# Fitting a nanobody to a PadR domain

One lysine on a strand of the target is reached by all three binding loops of this nanobody, and around it lie tyrosines, arginines and a histidine. The target is the transcription regulator PadR N-terminal domain-containing protein from Amycolatopsis, or possibly one domain of it. Every structure and outcome here is computed, and none has been confirmed by experiment.

Target sequence: MEISQLLKGVLDLAVLAVLRGEDGYGYDVLRRLRIAGLQEVGDASVYGTLRRLYKAGLLTSYVVPSEEGPHRKYYSLNEPGRQRLEESGQTWRTFATTMNSLLGEAA

Starting nanobody: EVQLVESGGGLVQPGRSLTLSCAASGFTISDYVMGWYRQAPGKQRELVAAIFYDKTLYADSVKGRFTISRDNAKNSIYLQMNSLRPEDTALYYCAAWWEEPSQDYWGQGTQVTVSS

Co-folded model of the target and the binder:
Amino acid sequence: MEISQLLKGVLDLAVLAVLRGEDGYGYDVLRRLRIAGLQEVGDASVYGTLRRLYKAGLLTSYVVPSEEGPHRKYYSLNEPGRQRLEESGQTWRTFATTMNSLLGEAA
Amino acid sequence: EVQLVESGGGLVQPGRSLTLSCAASGFTISDYVMGWYRQAPGKQRELVAAIFYDKTLYADSVKGRFTISRDNAKNSIYLQMNSLRPEDTALYYCAAWWEEPSQDYWGQGTQVTVSS
Repeated sequence: MEISQLLKGVLDLAVLAVLRGEDGYGYDVLRRLRIAGLQEVGDASVYGTLRRLYKAGLLTSYVVPSEEGPHRKYYSLNEPGRQRLEESGQTWRTFATTMNSLLGEAA
Repeated sequence: EVQLVESGGGLVQPGRSLTLSCAASGFTISDYVMGWYRQAPGKQRELVAAIFYDKTLYADSVKGRFTISRDNAKNSIYLQMNSLRPEDTALYYCAAWWEEPSQDYWGQGTQVTVSS
């Protein structure tokens, strides 16, 4: 199973988790995901996820002025987004514990 | 090829109105932050108005006088400029910016001159 298939199931959670720490624009979120170890995540997937989460009411969005170029569209967790992150994070932790148990910790 | 083509500029008397148009080709504007900038001679380029998702943003100097709008079917944005003043004289640029900096686009500009 390729890492990209695993990401399809968890990309929403990963994007929410990155934004918990600090607001970001799309490329910044992509960079933070890759630095955290999700190096194969695609730019279109991250940008589509941000748009979908915004349209679902889980993010707010604003524009920051820039002297030298176009303004950047930043995303921020709102309260429903924080709630989704908490709920989905707990579901993931339970799932990950179950999978680790099934795979065996002793090699 | 990506293009932003502005139109509607011209010479007008103070107190009059103009509508600027910007037609985009080579990309779909609905996912971008779209906006208008202006640059007067000897001054830095400044944001006039922007539209993204269901939100609009205006410079304080134009609030209540200018209105940005978007028509996704025509892949175009507009700037309705009312109660024009001599200090609105500038080269007006349409701009589009994406989720990453390397895909930002600018038009060539349309001149607006407000003078008696």

Numbering runs sequentially along each chain, with no antibody scheme, which makes that lysine K73. Each variant is built on the best design so far and compared with it.

## CDR1 and the facing helix

What happens when S30W puts a large aromatic side chain in CDR1?

Prediction: the variant binds more tightly. The serine has no steady partner, whereas tryptophan reaches the target's K55, plausibly laying its ring along the lysine's hydrocarbon stem. The binder's V33 and L57 also gain contacts with the target's R72 and P65, respectively. S30W is carried forward.

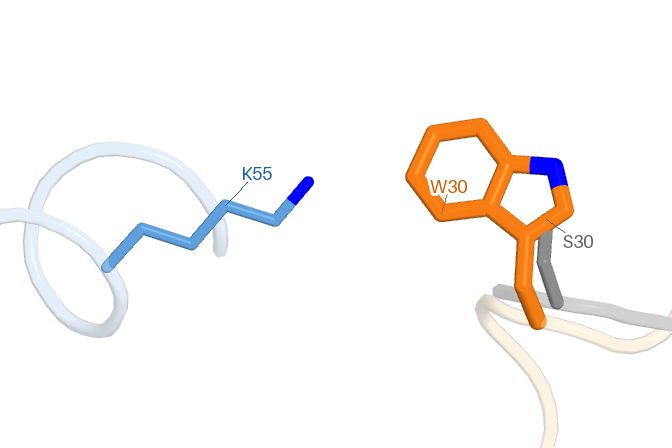
S30W beside the target's K55, with the old side chain in gray, the new one in orange and the target in blue. Dashes in these pictures mark polar contacts in a single prediction; some don't hold up in repeat predictions, and the text doesn't count them.

Does the extra carbon of D31E matter?

Prediction: the modelled interaction gets weaker, so D31 stays. Either acid rests against the target's R51, forms a salt bridge with it and makes a backbone hydrogen bond to K73, so the local contacts do not explain the difference. Elsewhere, the contacts just gained by V33 and L57 disappear, which may reflect a shift in fit.

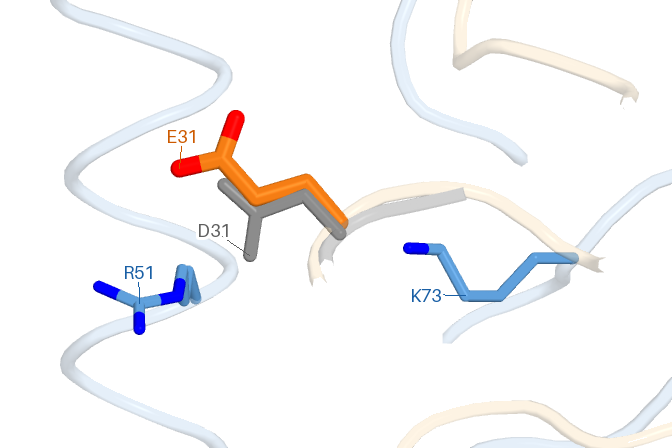
D31E with the target's R51 and K73.

## CDR2 and the acids of CDR3

What does Y53M do, trading a ring for a flexible chain?

Prediction: the edit greatly diminishes binding. The binder's Y53 nestles among the target's Y54, S61, K73 and Y75, and hydrogen bonds to Y75. Methionine has neither the flat face nor the hydroxyl, and the variant cannot be placed reliably on the target.

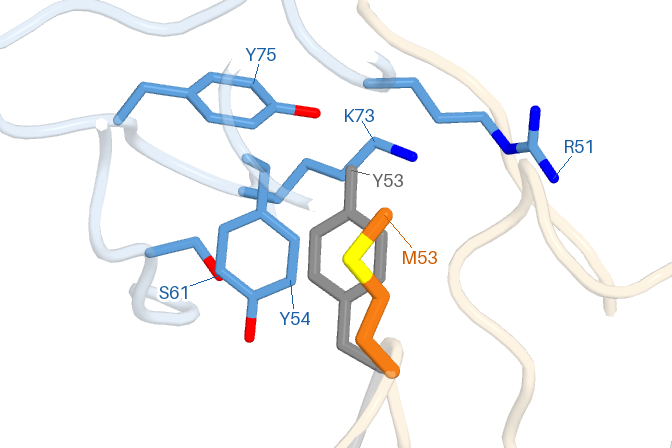
Y53M among the target's R51, Y54, S61, K73 and Y75.

How does the binder respond to D104W in CDR3?

Prediction: binding is severely impaired. D104 forms a salt bridge with the target's R72, which a neutral tryptophan cannot do. The new complex is too uncertain to inspect, so either lost charge or added bulk could be responsible.

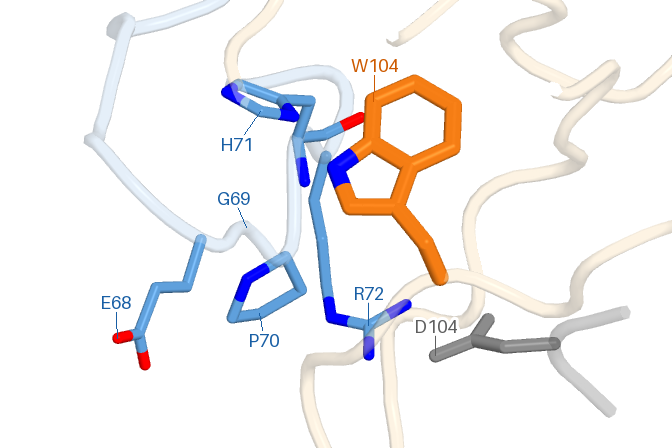
D104W, laid onto the earlier design's pose, with the target's E68 through R72.

What about D54T, which swaps one small polar residue for another?

Prediction: the edit is expected to hurt badly. The binder's D54 hydrogen bonds to the target's Y54, and a carboxylate is a good acceptor for a tyrosine hydroxyl. Threonine may lack the reach or charge to take over, though no dependable structure emerges to show it.

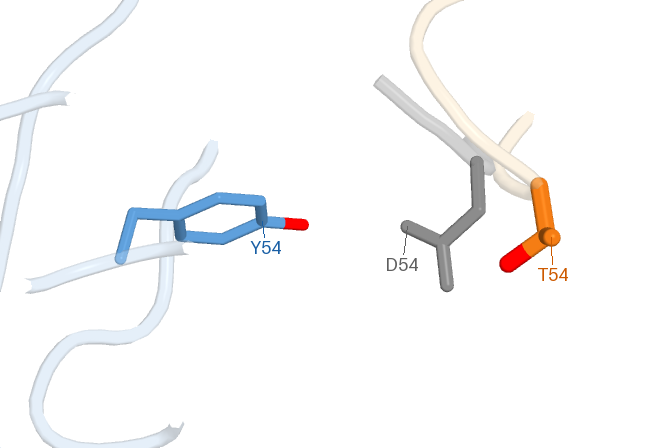
D54T next to the target's Y54.

Arginine has a flat, hydrogen-bonding tip, so how does Y53R fare?

Prediction: the variant binds far more weakly, with no trustworthy arrangement of the chains. It removes the ring that sits against the target's Y54 and Y75, and a positive charge near the target's K73 may add repulsion.

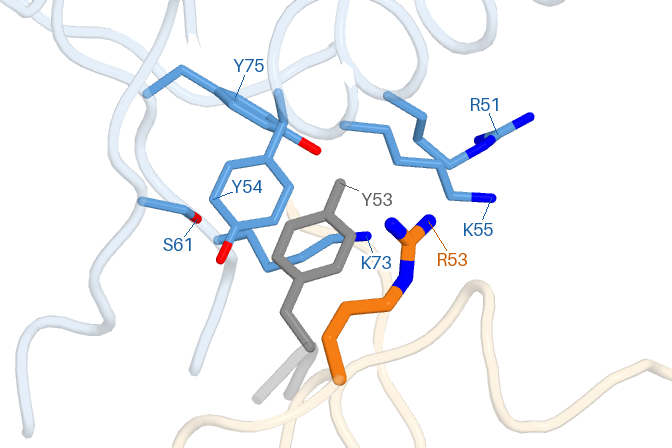
Y53R, laid onto the earlier design's pose, with the target's R51, Y54, K55, S61, K73 and Y75.

And what if Y53A trims the same side chain to a methyl group?

Prediction: the modelled interaction gets much weaker, and the placement is again uncertain. Alanine is unlikely to clash with anything. Taken with methionine and arginine, it suggests that the shared problem is losing the tyrosine's packing and hydrogen bond.

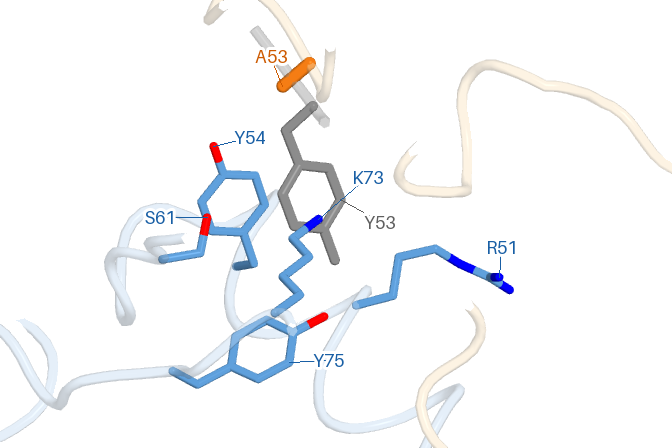
Y53A with the target's R51, Y54, S61, K73 and Y75.

What follows when E99V makes a CDR3 position nonpolar?

Prediction: binding is sharply diminished. E99 forms a salt bridge with the target's K73, hydrogen bonds to Y75, lies against G26 and Y47, and pairs backbone to backbone with Y27. Valine cannot make the polar side-chain bonds, a likely cause, although its own contacts cannot be read with confidence. The best design so far still carries only S30W.

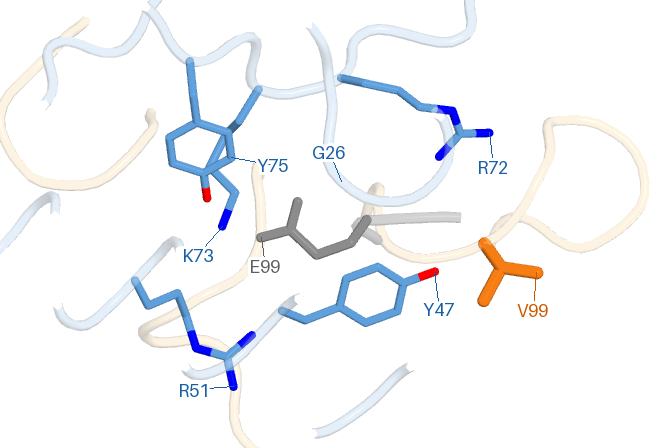
E99V, laid onto the earlier design's pose, with the target's G26, Y47, R51, R72, K73 and Y75.

## The target's strands and nearby tyrosines

What does F52W change by enlarging a ring in CDR2?

Prediction: the edit boosts binding. Phenylalanine lies on the target's S61, Y62, V63 and K73. Tryptophan covers much the same surface and adds a hydrogen bond to S61, while the binder's K55 trades its bond to the S61 backbone for packing against the target's Y54 and S61. A ring that can also donate a hydrogen bond seems to suit this partly polar patch. F52W is kept.

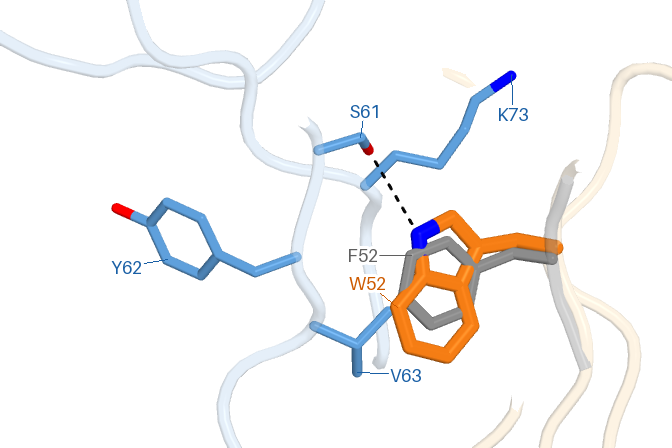
F52W against the target's S61, Y62, V63 and K73.

How does E100S, which removes a negative charge, affect things?

Prediction: binding is about the same. E100 touches the target's Y27 and Y47 and hydrogen bonds to Y47, but sits near the like-charged D43. Serine keeps the Y27 contact, gives up Y47, escapes the repulsion and gains a backbone hydrogen bond to R72. These changes may cancel, and E100 stays.

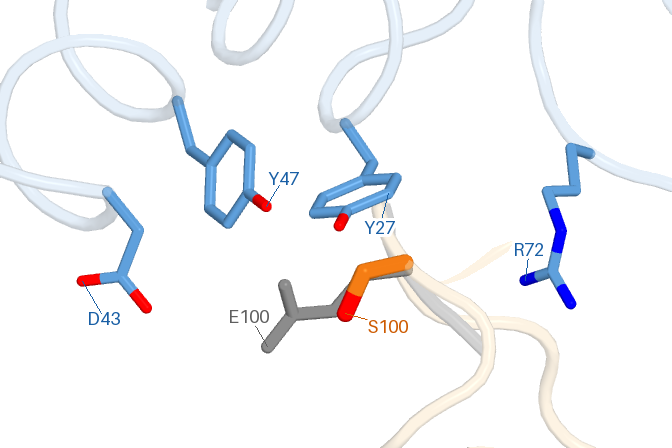
E100S with the target's Y27, D43, Y47 and R72.

What is the effect of D104Q, an amide in place of an acid?

Prediction: the variant binds much more weakly. Glutamine rests on the target's P70, but the salt bridge to R72 is gone, as is a backbone hydrogen bond between the binder's L47 and the target's E67. With tryptophan also faring poorly here, the charge probably matters.

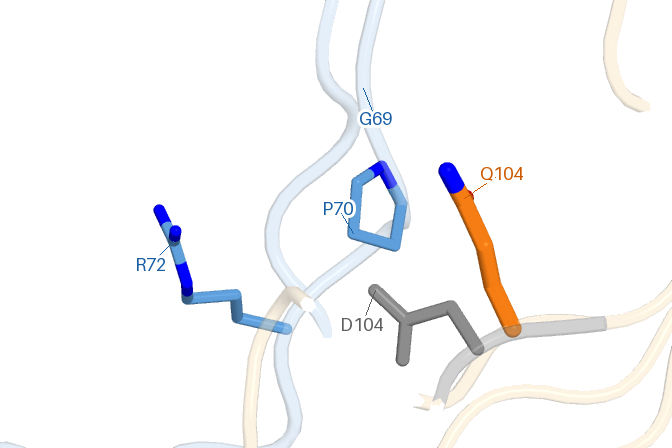
D104Q near the target's G69, P70 and R72.

What happens when P101L replaces the proline of CDR3?

Prediction: the edit is expected to hurt considerably. Proline leans on the target's R72, while leucine finds no lasting partner, and the backbone bond to the target's E67 is lost again. Proline restricts the backbone, so it may also hold the loop in shape.

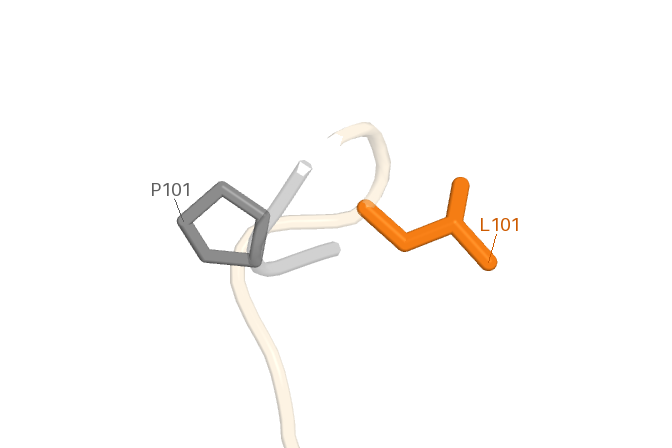
P101L, with the old binder laid onto the new pose and no target residue close enough to draw.

How does E100M compare, with its long, uncharged side chain?

Prediction: the modelled interaction gets far weaker. Methionine still touches the target's Y27 and Y47 but loses the hydrogen bond to Y47. Serine loses that bond at no net cost, so this cannot be the whole reason. The difference may be that methionine gains no bond to the target's R72, while the backbone bond to E67 also disappears.

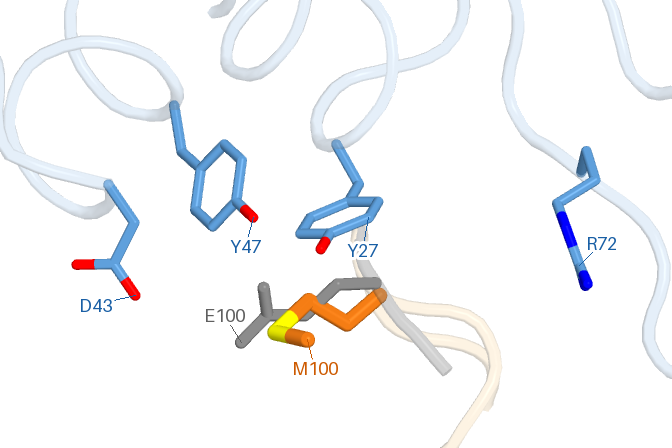
E100M with the target's Y27, D43, Y47 and R72.

## Across the binder's loops

What does V33D do, bringing an acid into CDR1?

Prediction: it greatly impairs binding. Valine fits against the target's V63, H71, R72 and K73. Aspartate gains a salt bridge to K73 but touches none of the others, and the binder's D31 loses its backbone bond to that lysine. The new ion pair apparently cannot repay the lost packing and the cost of stripping water from a charge.

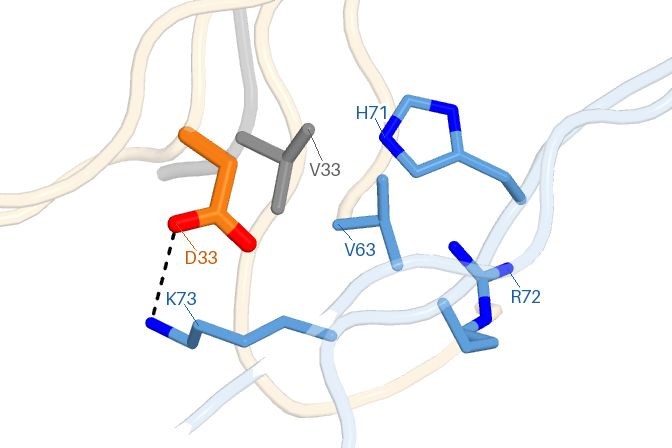
V33D with the target's V63, H71, R72 and K73.

Does an aromatic ring make a difference in P101Y?

Prediction: the variant binds far more weakly. Like leucine, tyrosine gives up proline's contact with the target's R72 and settles against nothing else. Such different replacements behaving alike points to proline's own shape.

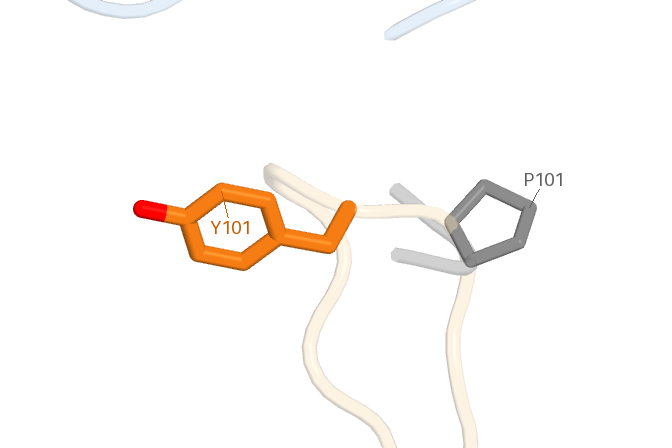
P101Y, with the old binder laid onto the new pose and no target residue near enough to show.

What comes of D54F, which puts a ring in place of the CDR2 acid?

Prediction: binding is heavily diminished. The hydrogen bond to the target's Y54 vanishes, and phenylalanine makes no stable contact in return. The binder's K55 also stops packing against Y54 and S61, though it regains its bond to the S61 backbone. As with threonine, the missing carboxylate is the likely cause. The best design so far remains S30W/F52W.

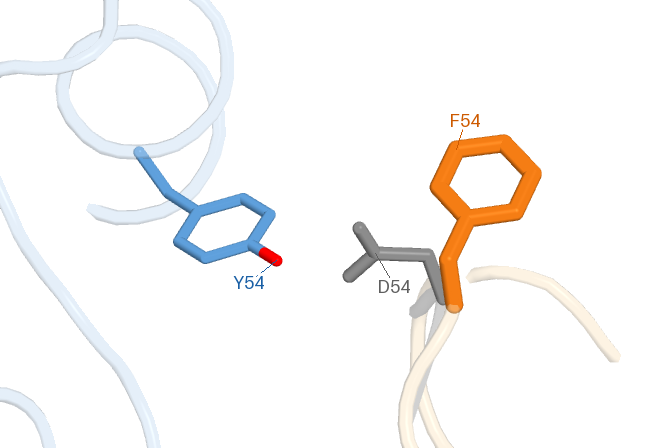
D54F beside the target's Y54.

What happens when W97V shrinks a side chain at the base of CDR3?

Prediction: the modelled interaction gets stronger. Tryptophan lies on the target's G69, P70 and H71, whereas valine meets P70 and R72. The framework's Y37 and W106 now reach P70, and Y37 exchanges its earlier H71 contacts for a hydrogen bond to that residue's backbone. Less bulk may let this strand settle against the framework. W97V is kept.

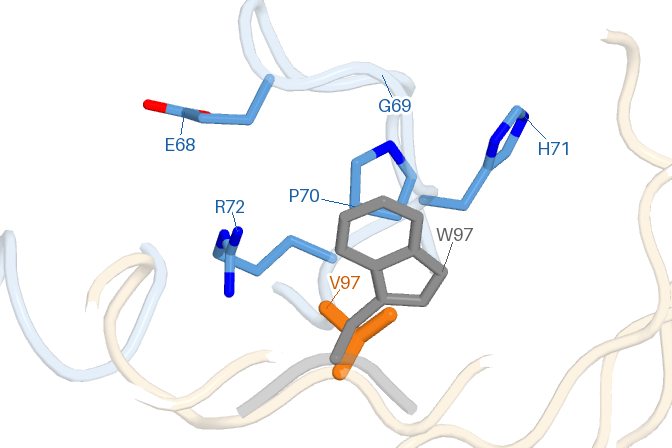
W97V with the target's E68, G69, P70, H71 and R72.

## The whole interface

The best design overall is S30W/F52W/W97V, which is predicted to bind far more tightly than the start.

Final nanobody: EVQLVESGGGLVQPGRSLTLSCAASGFTIWDYVMGWYRQAPGKQRELVAAIWYDKTLYADSVKGRFTISRDNAKNSIYLQMNSLRPEDTALYYCAAVWEEPSQDYWGQGTQVTVSS

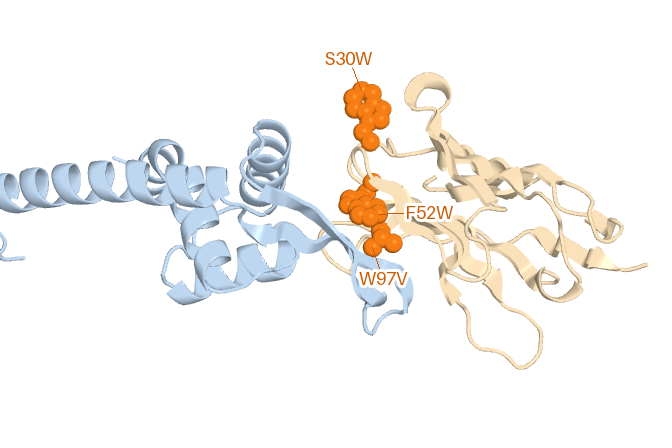
The final complex, with the target in pale blue, the binder in pale orange and the side chains of S30W/F52W/W97V as orange spheres.

The predictions favor aromatic residues that can hydrogen bond in CDR2: tryptophan at 52, over the target's S61 to V63, and tyrosine at 53, against Y75. They also favor precisely placed acids, with the binder's D31, D54, E99 and D104 meeting the target's R51, Y54, K73 and R72, respectively. Along the target strand from P70 to K73, compact side chains do best, namely valine at binder positions 33 and 97 and proline at 101. Tryptophan is preferred to serine at 30, although its contact with the target's K55 does not persist in the final model, and position 100 accepts glutamate or serine.

The edits expected to hurt most are those that remove the ring at 53, neutralize 54, 99 or 104, replace the proline at 101, put methionine at 100, or give up the packing at 33 for a salt bridge.